User: The target is a DUF192 domain-containing protein from Gammaproteobacteria. Its site mixes hydrophobic side chains with acidic and basic ones, across strands, loops and a short helix. How can a 72-residue minibinder cover the greasy parts while satisfying the polar groups around them?

Target: MRLTARRWPLLLLMLACHAGADEALDAAFERDVLIIEASRFACYRFDVWLAVDRPQQMRGLMHVREMPDTSGMLFIYDSADYRSMWMKNTFIALDIAFARADGSIANIIANTEPQSLQSISSTDAVMYVLELNAGTAGRLSIDQNSRLLWGPVFAKGSGNDERGDPDSIVGLYKTAAIDSAR

Starting binder: MSKEELIKELRKVVEKAEKKGLDRAVMIAFAFVTKASLGAIAAKNYPNNAEKLTEEQLKKVIEKVKKIIEEA

A model of the two together, with the target as the first chain:
Amino acid sequence: MRLTARRWPLLLLMLACHAGADEALDAAFERDVLIIEASRFACYRFDVWLAVDRPQQMRGLMHVREMPDTSGMLFIYDSADYRSMWMKNTFIALDIAFARADGSIANIIANTEPQSLQSISSTDAVMYVLELNAGTAGRLSIDQNSRLLWGPVFAKGSGNDERGDPDSIVGLYKTAAIDSAR
Amino acid sequence: MSKEELIKELRKVVEKAEKKGLDRAVMIAFAFVTKASLGAIAAKNYPNNAEKLTEEQLKKVIEKVKKIIEEA
């Protein structure tokens, strides 16, 4: 007799718990598309949170308990400089990539230790720091020969093809074509 | 358009883009739409991979490839 009602509430609760993980990040950070050209033969799309101002950059992924494997955080700075990161108040392990103004990767630190206060530093002047779930760089073969495709190319060169669409590929194409000519 | 007609149109526009040397841009368009690693083999295997795409994804990729060709 009558056990079906209890299954409905339990199922809904589990879904609600998982759905809430991204809401705090969405409240504090804008989203954008990042394409990672892992190699000449493999590209991956990530949906990233953008850390663009000082409070956002200081917060980063602090207090985050999980994020999707196709997500990450892209830190965007006003100028190229040597950058240091840490894992203070950061509860998930990360892969951290440091990228120059042209999107080329300077170095990657994989499998960072949660809550560590050790400094994690770029080996060159960089404009971008990318934080992904630990193991992502190894799984997708993202290394120093890889390139990040994001930024002013979307905002400046593409315009908005039809409706101010942030999904426009024109900027991504132009960036990739330039890199091929180099 | 039916899904079958969309796959046929996709093949046509990809072939046109490849003849212009736009292979990497097509690969990026597939990655953008599918959130998947179709890059290295996408151009040569579009008929086999295209059947796994939804009608919405097919329309989006066709639109992006046409735009790439137009602006090349």

Reply: We can examine that by comparing each design with its parent, the best design so far. All structures and binding outcomes here are computed predictions, and none comes from an assay.

The starting model lays the binder's second helix against target residues including Cys43, Leu149 and Leu172, while its fourth helix meets the target's Ile169, Val170 and Tyr173.

User: Is p.Ile28Met+p.Phe32Lys a gain-of-affinity change?

Reply: No, it reduces predicted affinity. In the parent's second helix, Ile28 rests against the target's Leu149 and Leu172, and Phe32 against its Val33, Asp167, Ile169 and Leu172. The variant cannot be placed reliably. A charged lysine may be costly on this largely hydrophobic patch, though the methionine could also contribute. The parent stays.

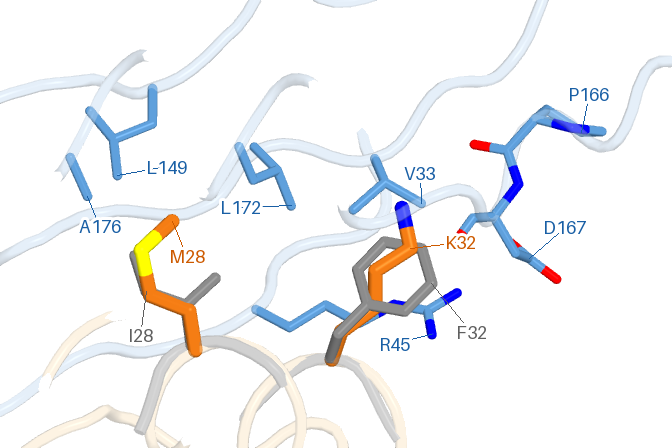
The p.Ile28Met+p.Phe32Lys variant is overlaid on the parent's pose near target Val33, Leu149 and Leu172, with old side chains gray, new ones orange and target residues blue. Each close-up shows one of several predicted models, with close polar atoms joined by dashes; the description keeps to bonds found in a majority of the models.

User: I'm worried p.Ala25Leu might wreck binding. Should I be?

Reply: Yes, binding is predicted to worsen. The binder's Ala25, in the second helix, sits against the ring of target Tyr173. Leucine may be too bulky for that space, but without a dependable model of the complex, crowding is an inference. Alanine stays.

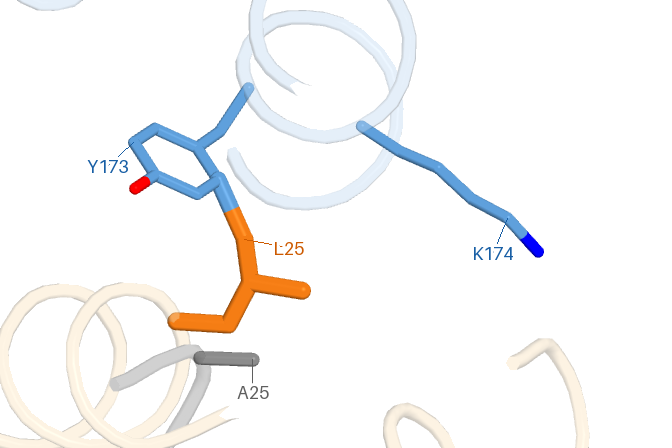
The p.Ala25Leu edit is shown beside target Tyr173 and Lys174.

User: Would p.Met27Val+p.Ser37Lys bind more weakly than the parent, or more strongly?

Reply: More weakly, most likely. The binder's Met27 reaches from the second helix to target Arg40, Phe41 and Cys43, while its strand residue Ser37 has no consistent partner. No clear binding arrangement emerges for the variant. Valine is shorter and less suited to helices, but its effect cannot be separated from the lysine's. Neither is kept.

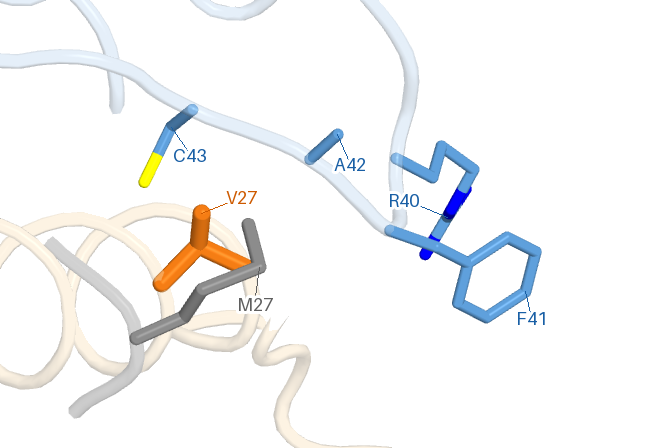
The p.Met27Val edit is shown with target Arg40, Phe41, Ala42 and Cys43.

User: Is p.Lys67Glu worth pursuing for binding?

Reply: Not for binding, which is predicted to be about unchanged. The binder's Lys67, in the fourth helix, makes no lasting target contact in this parent, which may explain why reversing its charge matters little. The variant's placement is uncertain, and lysine remains.

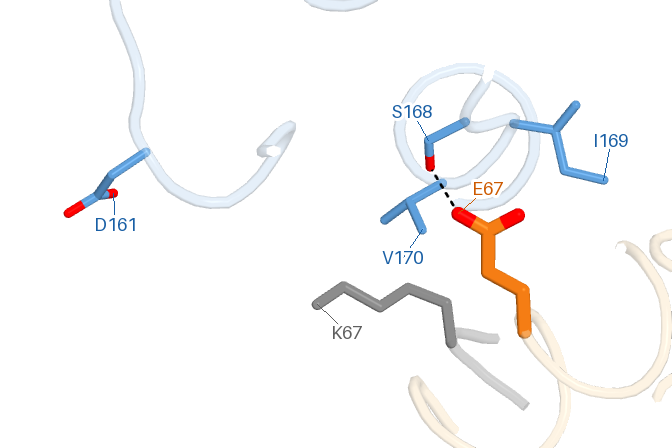
The p.Lys67Glu edit is shown with target Asp161, Ser168, Ile169 and Val170.

User: What does p.Ala29Gln+p.Ala40Ser do to affinity?

Reply: It lowers it, according to the prediction. The binder's Ala29, in the second helix, only grazes target Ile169, and its Ala40, in the third, has no regular partner. Both replacements are more polar, but these sparse contacts and the variant's unresolved position do not explain the loss. Both alanines stay.

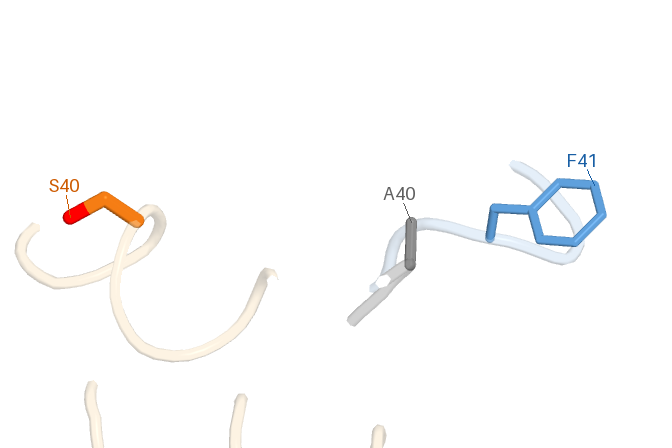
The p.Ala40Ser edit is shown near target Phe41, with the variant overlaid on the parent's pose.

User: Does p.Leu22Asp+p.Met27Trp improve binding, or is it a liability?

Reply: It's a predicted liability. The binder's Leu22, in the second helix, does not steadily engage the target, whereas Met27 lies against target Arg40, Phe41 and Cys43. Tryptophan might crowd that surface, or aspartate might unsettle the binder's helix. With no trustworthy model of the variant bound, either is possible. The parent is retained.

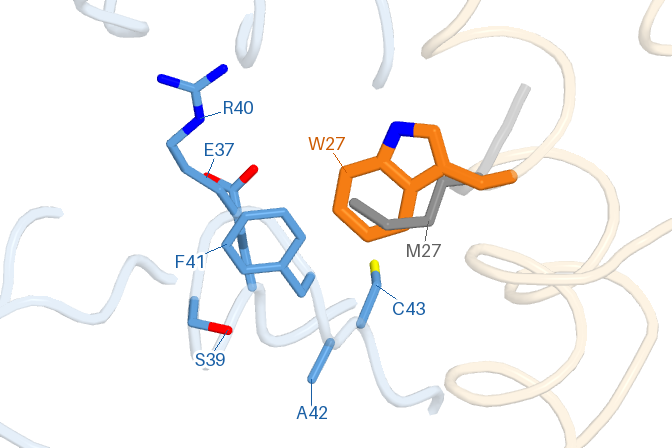
The p.Met27Trp edit is shown with target Glu37 and Ser39 through Cys43.

User: Is p.Gly39Lys a gain-of-affinity substitution?

Reply: No, computed affinity falls. The binder's Gly39 is in a loop without a persistent target contact, and the variant has no well-defined placement, so contacts offer no explanation. The loop may need a backbone shape that glycine adopts more easily. Glycine is kept.

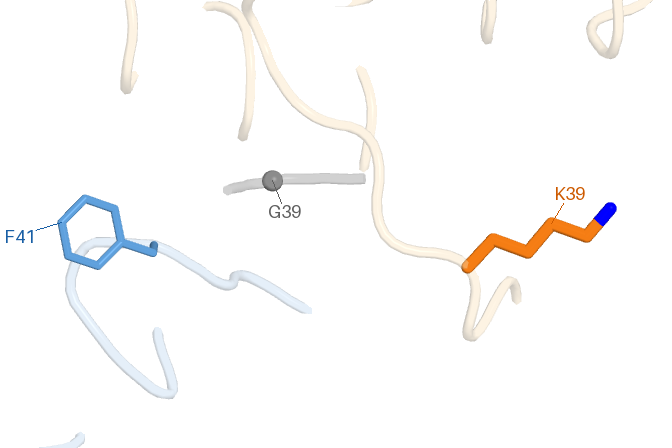
The p.Gly39Lys variant is overlaid on the parent's pose beside target Phe41.

User: Should I worry about what p.Leu22Pro does to binding?

Reply: Yes, binding is expected to weaken. The binder's Leu22 has no stable target contact to lose, and the variant's position is unclear. Proline lacks an amide hydrogen and restricts the backbone, so it may distort the second helix. Alternatively, leucine may support the binder's own fold, which would also fit the aspartate design. Leucine stays.

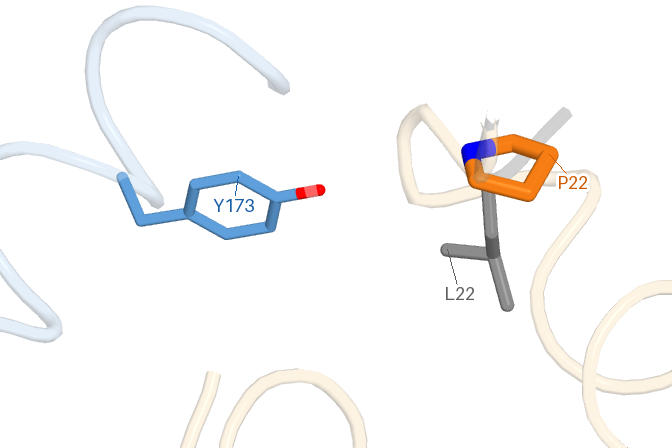
The p.Leu22Pro edit is shown with target Tyr173.

User: Would p.Arg24Glu bind more weakly or more strongly than the parent?

Reply: More weakly, the prediction suggests. From the second helix, the binder's Arg24 forms a salt bridge with target Glu37 and hydrogen bonds to Ser180 and the backbone of Ala176. The variant has no convincing bound model, but glutamate would plausibly turn that charge attraction into repulsion. Arginine remains.

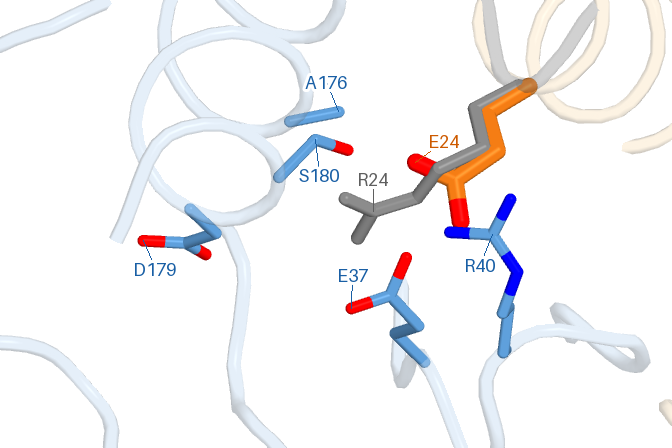
The p.Arg24Glu variant is overlaid on the parent's pose near target Glu37, Arg40, Ala176, Asp179 and Ser180.

User: Is p.Lys35Gly worth pursuing for binding?

Reply: Yes, it is predicted to bind better. The binder's loop residue Lys35 forms a salt bridge with target Asp47, but also presses against the similarly charged target Arg45. Gly35 instead makes a hydrogen bond with Arg45, backbone to backbone.

Relieving the repulsion and letting the main chains meet probably outweighs losing both the salt bridge and the contacts of binder Phe32 with target Asp167 and Leu172. This design becomes the parent.

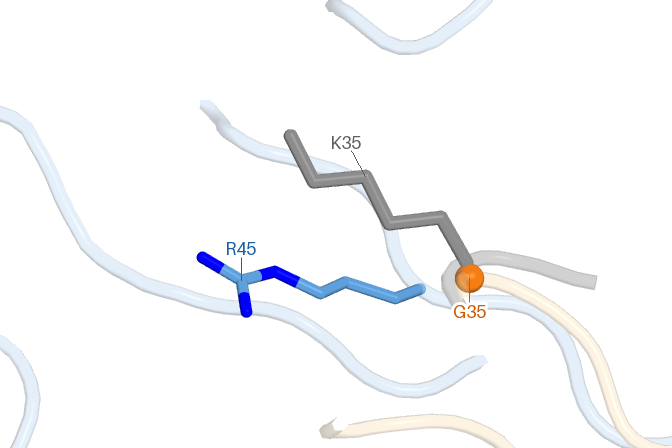
The p.Lys35Gly edit is shown beside target Arg45, with the earlier binder overlaid on the variant's pose.

User: What does p.Ala31Leu+p.Phe32Met do to affinity?

Reply: It lowers predicted affinity sharply. In the parent's second helix, Ala31 nestles against target Cys43 and Tyr44. Binder Phe32 covers target Val33 and Ile35, and has a backbone hydrogen bond to target Arg45. The variant cannot be positioned with confidence. Leucine could wedge the helix away from the target's strand, while methionine gives up a flat aromatic face. Either could be responsible, and neither is kept.

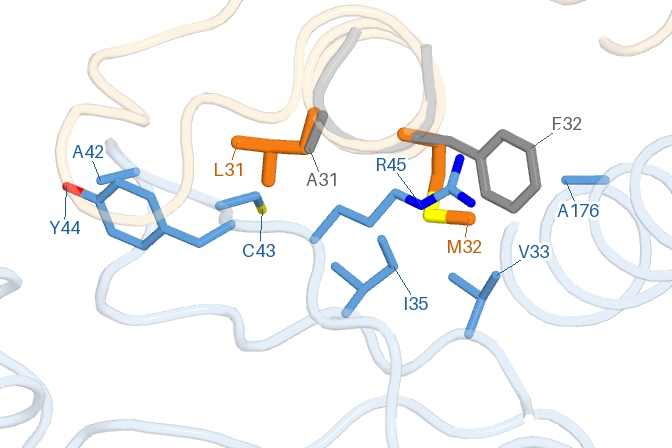
The p.Ala31Leu+p.Phe32Met variant is overlaid on the parent's pose near target Val33, Ile35, Cys43, Tyr44 and Arg45.

User: Does p.Phe32Tyr+p.Ala36Val improve binding, or is it a liability?

Reply: It improves predicted binding. The binder's Tyr32 preserves phenylalanine's contacts, reaches target Ile169 and adds a hydrogen bond to the backbone of target Asp167. A ring tipped with a hydroxyl seems suited to a hydrophobic patch with a polar rim.

In the binder's strand, Val36 touches target Tyr44 as alanine does, and its branched side chain generally favors strands. Neither edit is isolated, so the gain belongs to the pair, and both enter the new parent.

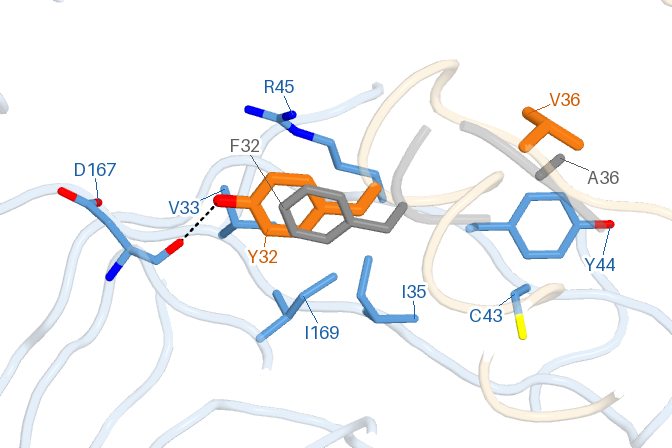
The p.Phe32Tyr+p.Ala36Val edits are shown with target Val33, Ile35, Tyr44, Arg45, Asp167 and Ile169.

User: Is p.Arg24Phe a gain-of-affinity substitution?

Reply: No, modelled affinity drops. The binder's Arg24 pairs with target Glu37, though it also lies near the positive target Arg147. Phenylalanine removes that repulsion and touches target Glu37, Cys43 and Ala176, but forfeits the salt bridge. Together with the glutamate result, this suggests the positive charge is worth more here than added packing. Arginine stays.

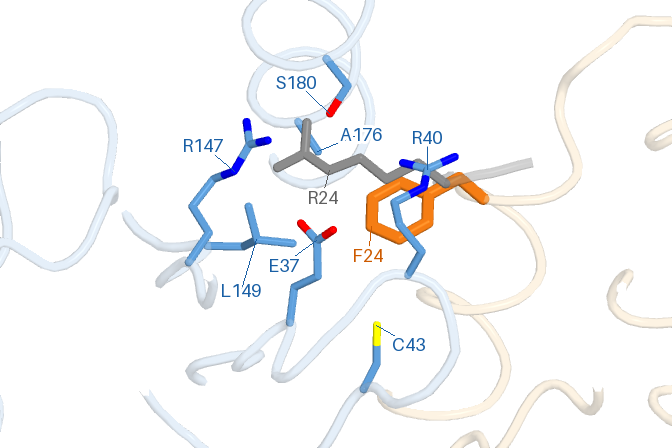
The p.Arg24Phe edit is shown with target Glu37, Cys43, Arg147 and Ala176.

User: I'm worried p.Met27Phe might wreck binding. Should I be?

Reply: No, it seems to leave predicted binding about where it is. The binder's Met27 spans target Arg40, Phe41, Ala42 and Cys43, and phenylalanine keeps all of these except Arg40. Either hydrophobic side chain apparently covers the surface adequately. With no gain, methionine is retained.

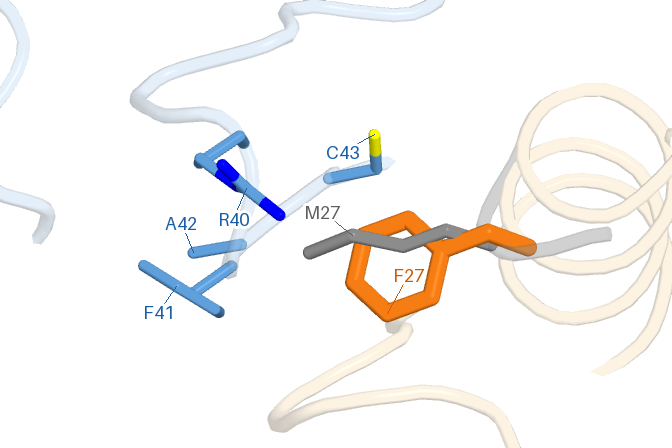
The p.Met27Phe edit is shown against target Arg40 through Cys43.

User: Would p.Tyr32Ile+p.Leu38Pro bind more weakly or more strongly than the parent?

Reply: Much more weakly, by the prediction. The binder's Ile32 still meets target Ile35, Ile169 and the Arg45 backbone bond persists. It gains target Leu172, but loses Val33 and the hydrogen bond to Asp167.

In the binder's strand, Leu38 lies against target Ala42 and Tyr44, whereas Pro38 has no lasting contact and may disrupt the strand. Both edits remove interactions, so the loss cannot be assigned to one. The parent stays.

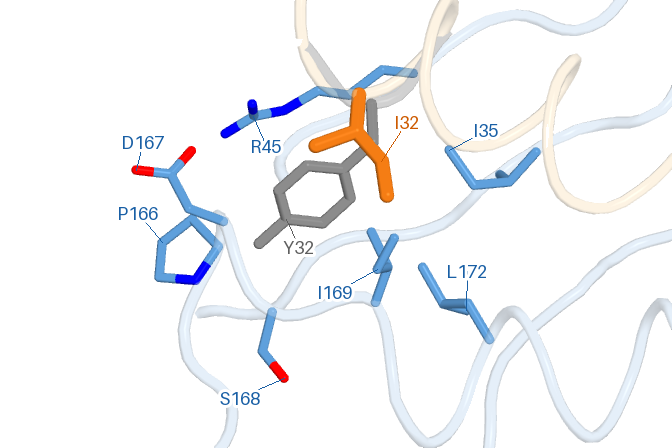
The p.Tyr32Ile edit is shown with target Ile35, Arg45, Asp167, Ile169 and Leu172.

User: Is p.Ser37Gly+p.Glu63Arg worth pursuing for binding?

Reply: Yes, it is predicted to bind far better. The binder's Gly37 keeps serine's main-chain hydrogen bond with target Cys43. In the fourth helix, Glu63 has no steady partner, while Arg63 lies against target Asp167 and forms a salt bridge with it.

Elsewhere, binder Arg24 gains packing against target Glu37 and a hydrogen bond to the Tyr173 backbone. Binder Lys64 bonds to the backbone of target Pro166, while binder Glu71 leaves target Val170. Matching the acidic loop with a positive charge is a plausible explanation, though glycine may also help the strand settle. Both edits are carried forward.

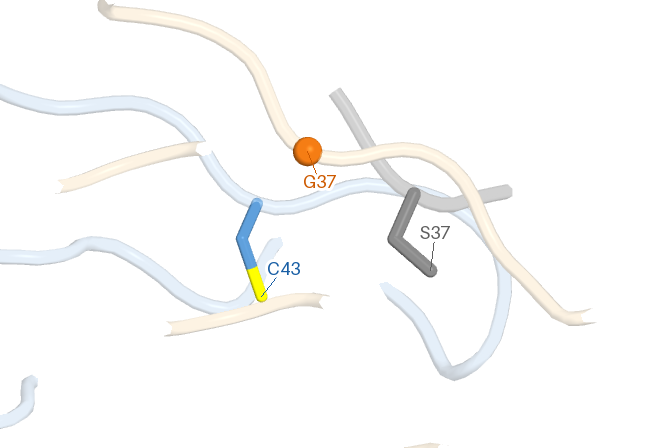
The p.Ser37Gly edit is shown beside target Cys43.

User: Which design is best overall?

Reply: That one, which carries p.Phe32Tyr+p.Lys35Gly+p.Ala36Val+p.Ser37Gly+p.Glu63Arg. It is predicted to bind far better than the start, with a confidently modelled interface.

Final binder: MSKEELIKELRKVVEKAEKKGLDRAVMIAFAYVTGVGLGAIAAKNYPNNAEKLTEEQLKKVIRKVKKIIEEA

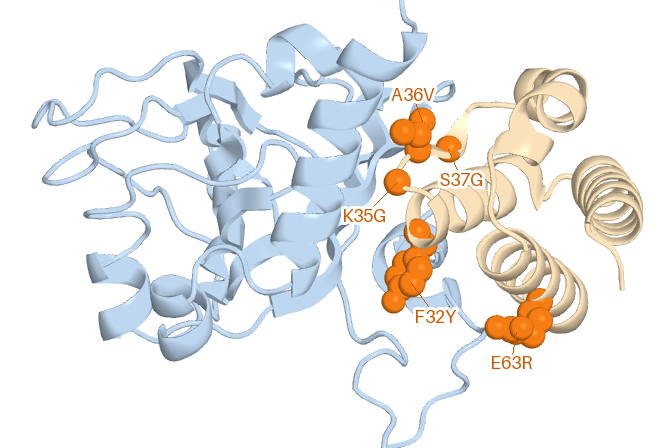
The whole final complex shows the target in pale blue and the binder in pale orange, with side chains that differ from the start as orange spheres.

User: What does this target want from a binder?

Reply: The predictions favor a hydrophobic face on the binder's second helix. Ile28 and Tyr32 together cover target Val33, Ile35, Leu149, Ile169, Leu172 and Tyr173. Tyrosine's hydrogen bond to target Asp167 is absent from the final model, so the ring's packing looks like the steadier feature. Binder position 27 accepts methionine or phenylalanine, while positions 25 and 31 appear to suit small alanine.

Alongside, the models favor backbone pairing: binder Gly35, Gly37 and Gly39 bond to target Arg45, Cys43 and Phe41, respectively. Between those glycines, hydrophobic Val36 and Leu38 rest on target Tyr44 and Ala42.

At the edges, they favor positive side chains facing acids, with binder Arg24 at target Glu37 and Arg63 at Asp167. Binder Lys67 also pairs with target Asp165 in the final model, although reversing its charge is neutral in the starting design.

For the binder, the predictions argue against glutamate or phenylalanine at 24, leucine at 25, lysine at 35 or 39, and proline at 22. Added bulk at 31, a nonaromatic residue at 32 and proline at 38 also look unfavorable, though that evidence comes only from paired edits.